# Editing a nanobody against a phage connector protein

The target is a phage gp6-like head-tail connector protein.

Target sequence: MIDLAKAKLHCRVDHDDEDTLIQAYIDAANEQIQAHLDRKVITTEAERVNENDLVDNKALDAARLLFVAHLYANREATIQATIELPLGYWSLIQPYRNMGV

Starting nanobody, numbered sequentially along the chain: EVQLVESGGRLVRTGGSLRLSCAASGYTFSVYAMGWFRQAPGKEREVVAAISGSAKFIWYADSVKGRFTISRDNAKNTVYLQMNSLKPEDTAVYYCARIKLFFLGHVSAEDADYWGQGTQVTVSS

All structures and binding outcomes here are predicted by computation rather than measured.

## Design 1

True or false: the K100L, F103Y variant would outperform the starting nanobody in binding. False, it is predicted to do far worse.

Originally, binder Lys100 hydrogen-bonds through its backbone to target Gln32, and binder Phe103 rests in the target's hydrophobic patch of Phe67, Leu71 and Ile83. The variant cannot be placed reliably, so neither edit can be singled out.

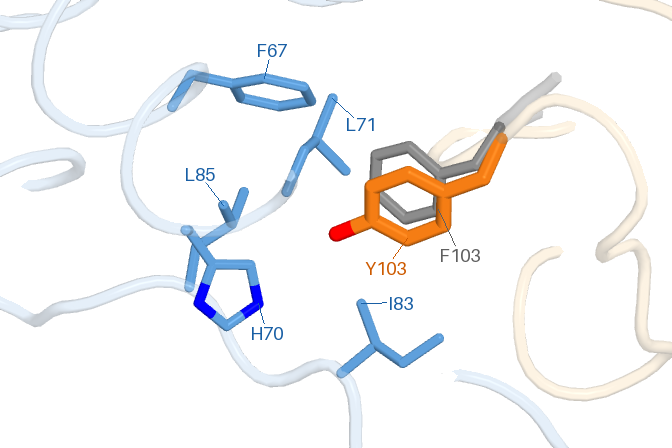
F103Y near target Phe67, Leu71 and Ile83, with the old side chain gray, the new one orange and target residues blue. Here and below, any dashes link polar atoms that lie close in one sampled model; the description keeps to bonds found in a majority of the models.

## Design 2

How would V31W with K100Q affect complex formation? It is predicted to be strongly disfavoured.

Binder Val31, in CDR1, sits against target Gln34, Ala35 and Lys40. No convincing complex emerges after the edits. Tryptophan may be too bulky here, although replacing binder Lys100 could also matter.

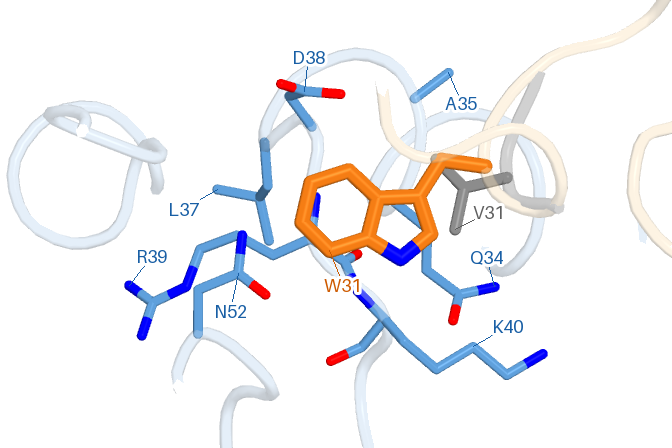
V31W, laid onto the earlier design's pose, near target Gln34, Ala35 and Lys40.

## Design 3

Is the effect of F57W on affinity positive, negative or null? Roughly null, as modelled, so the edit is not kept.

In CDR2, binder Phe57 lies against target Asp27, Ala28 and Glu31. Tryptophan retains all but Ala28, while binder Lys56 stops packing against Asp27. Either aromatic ring seems adequate on this helix.

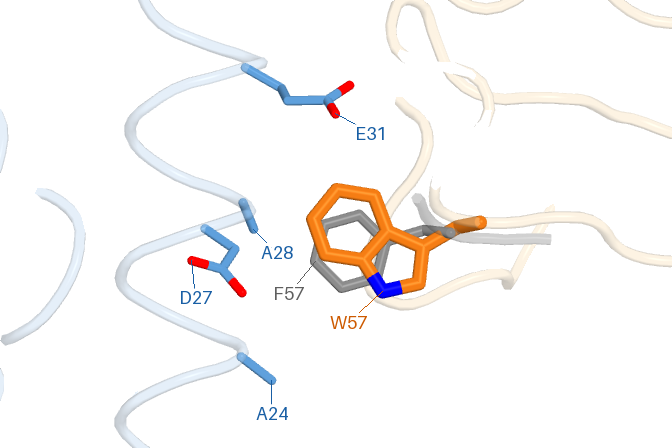
F57W beside target Ala24, Asp27, Ala28 and Glu31.

## Design 4

In short, what is the expected effect of L101V with H106Y on binding? Essentially none, and neither edit is kept.

In CDR3, binder residue 101 only grazes the target as leucine or valine. Binder Tyr106 preserves histidine's contact with target Ile79 and adds packing on Thr78, plus a hydrogen bond to its backbone. Extra contacts need not mean a better design.

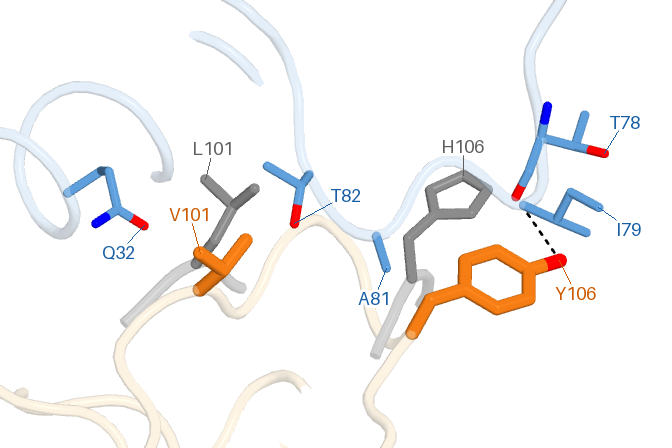
H106Y and L101V near target Gln32, Thr78, Ile79 and Ala81.

## Design 5

Would V107G count as an affinity-maturing edit? No, predicted affinity stays about flat, and the start remains the running best.

Neither valine nor glycine at this CDR3 position steadily touches the target. Yet the pose shifts, perhaps because glycine loosens the loop: binder Phe103 trades target Ile83 for Ala28, and binder Leu104 leaves target Tyr25.

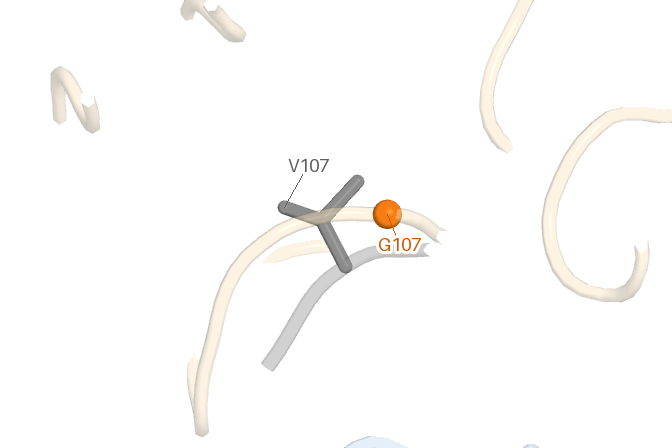
V107G, with no target residue close enough to draw.

## Design 6

True or false: the K56Y, L104M variant would outperform the running best. False, its predicted binding is far worse.

Binder Lys56 forms a salt bridge with target Asp27, and binder Leu104 leans on target Tyr25. The variant finds no dependable binding position. Losing the positive charge beside an acidic residue is a plausible cause, but methionine may contribute.

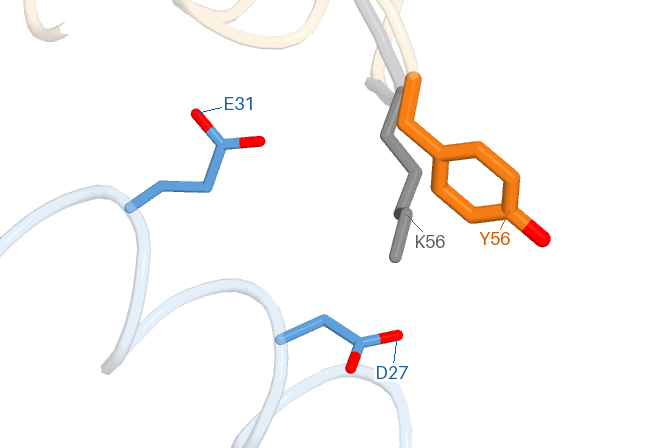
K56Y, laid onto the earlier design's pose, near target Asp27 and Glu31.

## Design 7

What would F57L, K100P and A109V do to complex formation? It is predicted to be heavily disfavoured.

The variant's placement is too uncertain to read contacts. Proline restricts the binder's backbone where it bonds to target Gln32, and leucine removes the ring lying on target Asp27, Ala28 and Glu31. Either could hurt, whereas binder Ala109 has no lasting contact to lose.

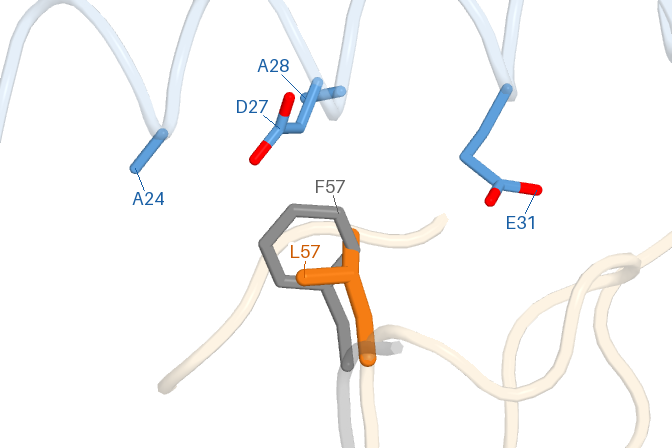
F57L beside target Ala24, Asp27, Ala28 and Glu31.

## Design 8

Is the effect of T28N with V31A on affinity positive, negative or null? Strongly negative, by prediction.

Binder Thr28 hydrogen-bonds to both the side chain and backbone of target Asp38. Asparagine may not reproduce that geometry, and alanine offers less packing surface than binder Val31. Without a reliable complex, both explanations remain tentative.

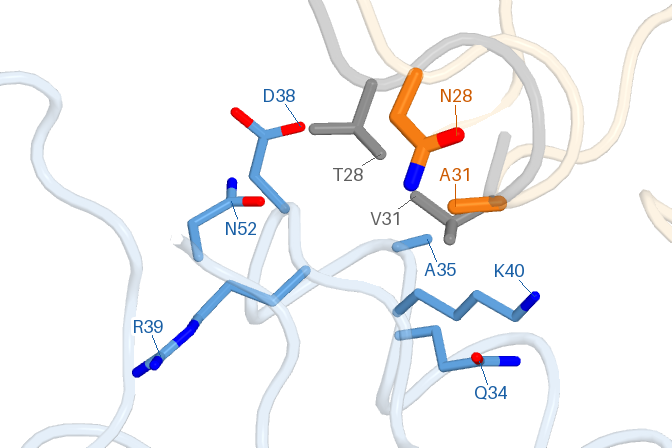
V31A and T28N near target Gln34, Ala35, Asp38 and Lys40.

## Design 9

Briefly, what should V31T, K56H and F103I do to binding? They are expected to diminish it greatly, leaving the start as the running best.

No trustworthy arrangement is found. Threonine adds polarity beside target Ala35, histidine probably forfeits the salt bridge to target Asp27, and isoleucine replaces the ring in the hydrophobic patch. Their effects cannot be separated here.

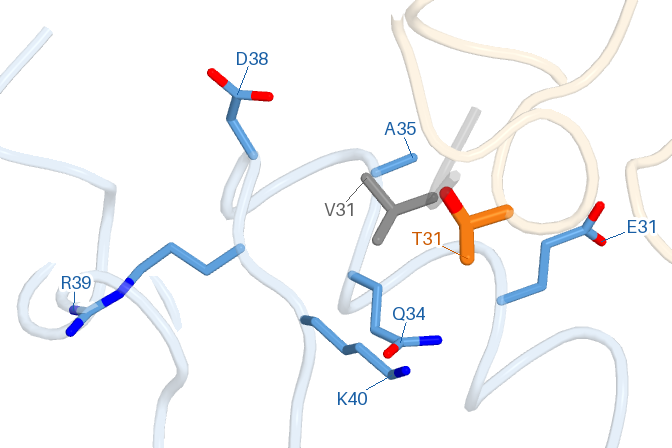
V31T near target Gln34, Ala35, Asp38 and Lys40.

## Design 10

Would L101H with F103I be considered affinity-maturing? Yes, predicted affinity improves, and this becomes the running best.

Binder Ile103 keeps phenylalanine's contacts with target Phe67, Leu71 and Ile83. Binder His101 brushes target Gln32, as leucine does, and now also His36. These small differences do not explain the gain.

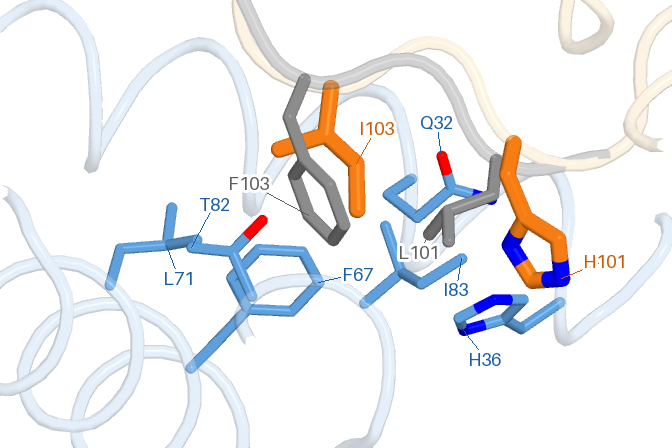
F103I and L101H near target Gln32, His36, Phe67, Leu71 and Ile83.

## Design 11

True or false: adding S54K and H106F would improve on the running best. False, the modelled binding is far poorer.

Binder Ser54 hydrogen-bonds to target Glu31 through both backbone and hydroxyl, while binder His106 touches target Ile79. The variant has no well-defined placement. Despite its complementary charge, lysine may fit poorly where a short donor serves, though H106F could share the blame.

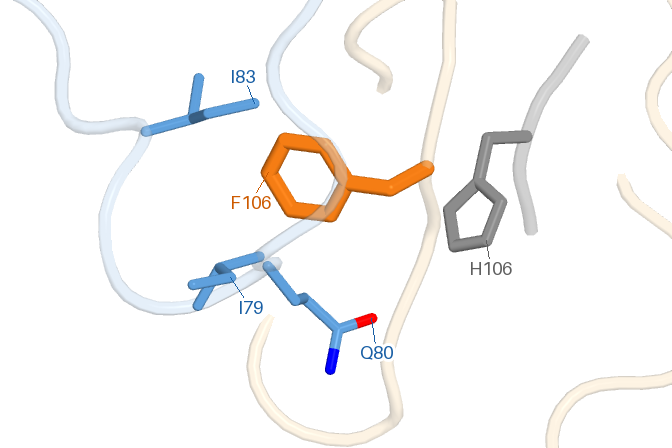
H106F beside target Ile79, Gln80 and Ile83.

## Design 12

How would V31I affect complex formation? It is predicted to be favoured, so the edit joins the running best.

Binder Ile31 keeps target Gln34 and Lys40, gives up Ala35 and reaches Asp38 and Arg39. The extra carbon seems to fill space along this target loop. Elsewhere, binder His101 now packs against target His36 and hydrogen-bonds to it.

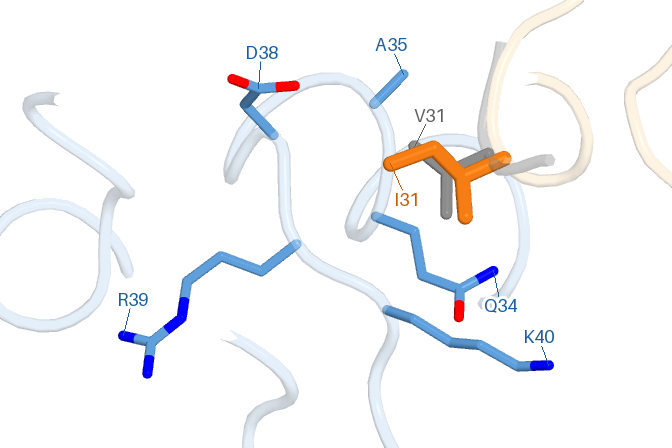
V31I among target Gln34, Ala35, Asp38, Arg39 and Lys40.

## Design 13

Is the effect of I31V with H101L on affinity positive, negative or null? The computed effect is strongly negative.

These reversions leave only F103I. Binder Val31 loses target Arg39, and binder Leu101 abandons target His36 for Ile83, which binder Ile103 no longer touches. Binder Thr28 regains hydrogen bonds to target Asp38 as binder Tyr32 loses its own. The Ile31 and His101 pair therefore appears important to the binder.

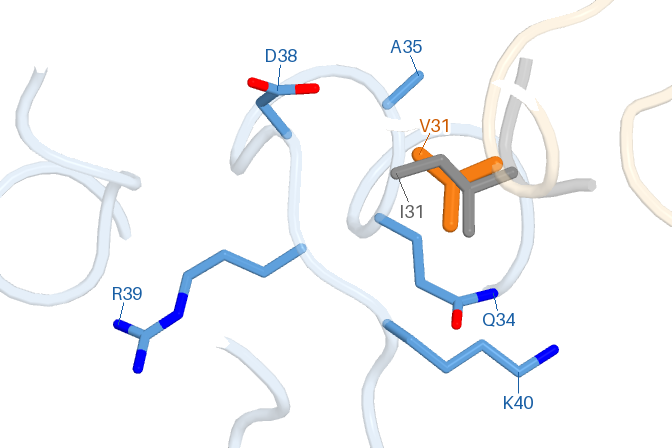
I31V among target Gln34, Ala35, Asp38, Arg39 and Lys40.

## Design 14

What is the expected effect of H101F? It is expected to diminish binding, so histidine stays.

Binder Phe101 still lies against target His36 but cannot form histidine's side-chain hydrogen bond. This single edit suggests that the site rewards polar pairing beyond ring packing.

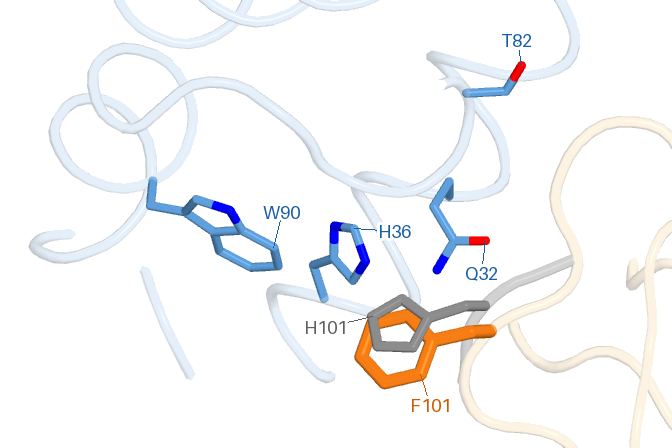
H101F near target Gln32, His36, Thr82 and Trp90.

## Design 15

Would G53A, I103Y and G105L together mature affinity? Yes, predicted affinity rises, and all are carried forward.

Binder Ala53 retains the backbone bond to target Glu31. Binder Tyr103 keeps isoleucine's contacts and extends to target His36, Gln80 and Leu85. Binder Leu105 covers target Ala77, Ile79, Gln80 and Ile83, where glycine has no stable contact.

The binder's backbone also gains hydrogen bonds to target His36 and Gln80, although some packing disappears, including that of binder Leu104 on target Tyr25. Broader CDR3 coverage plausibly explains the gain, but no edit is isolated.

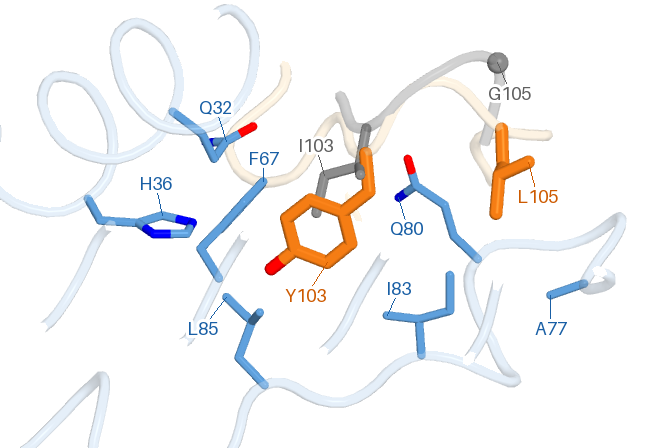
I103Y and G105L near target His36, Phe67, Ala77, Gln80 and Ile83.

## Design 16

True or false: the I31Y, F57S, D111L variant would outperform the running best. False, it is predicted to bind far worse.

No credible complex is obtained. Tyrosine may crowd the site of binder Ile31, serine removes the ring against target Ala24 and Asp27, and leucine cannot reproduce binder Asp111's hydrogen bond to target Gln80. Any of these could contribute.

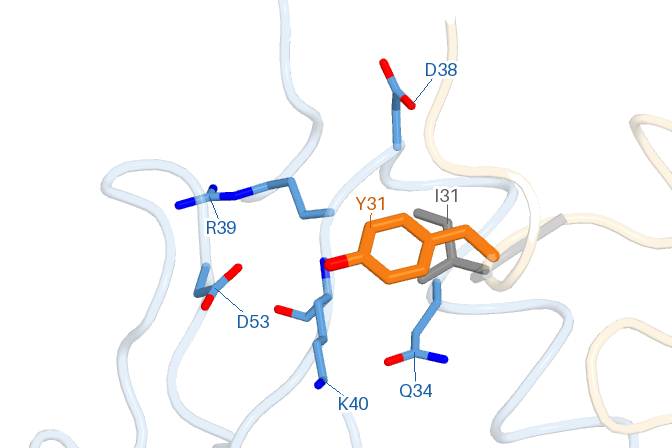
I31Y near target Gln34, Asp38, Arg39 and Lys40.

## What this target wants

The overall best is design 15, carrying V31I, G53A, L101H, F103Y and G105L. It is predicted to bind far better than the start, with a confidently modelled interface.

Final sequence: EVQLVESGGRLVRTGGSLRLSCAASGYTFSIYAMGWFRQAPGKEREVVAAISASAKFIWYADSVKGRFTISRDNAKNTVYLQMNSLKPEDTAVYYCARIKHFYLLHVSAEDADYWGQGTQVTVSS

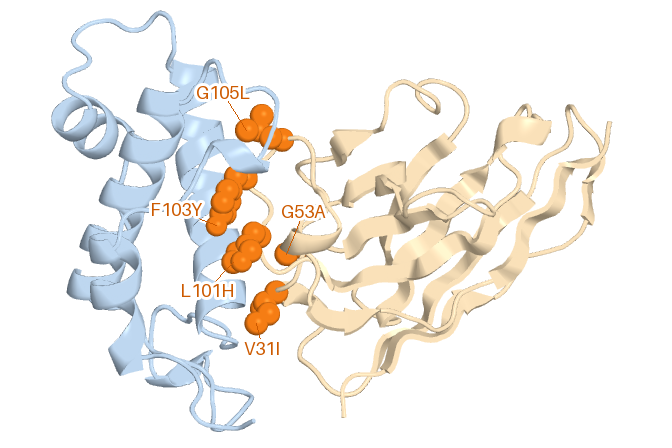
The final complex, with the target pale blue, the binder pale orange and side chains that differ from the start as orange spheres.

In CDR1, the predictions favour a medium-sized hydrophobic side chain, Ile31, against target Gln34 and the Asp38 to Lys40 loop. In CDR2, the favoured design has small residues at 52 to 54 bonding to target Glu31, a positive Lys56 for target Asp27, and an aromatic ring at 57.

In CDR3, they favour a hydrogen-bonding His101 opposite target His36 and, in combination, Tyr103 and Leu105 across the hydrophobic surface around target Phe67 and Ile83. The loop's backbone bonds to target Gln32, His36 and Gln80. Context seems to matter, since binder Tyr103 also appears in the much poorer design 1.

The predictions argue against phenylalanine at binder position 101. They also caution against large aromatics at 31, replacing Ser54, Lys56 or Lys100, and removing the ring at 57, although these warnings rest on combined edits.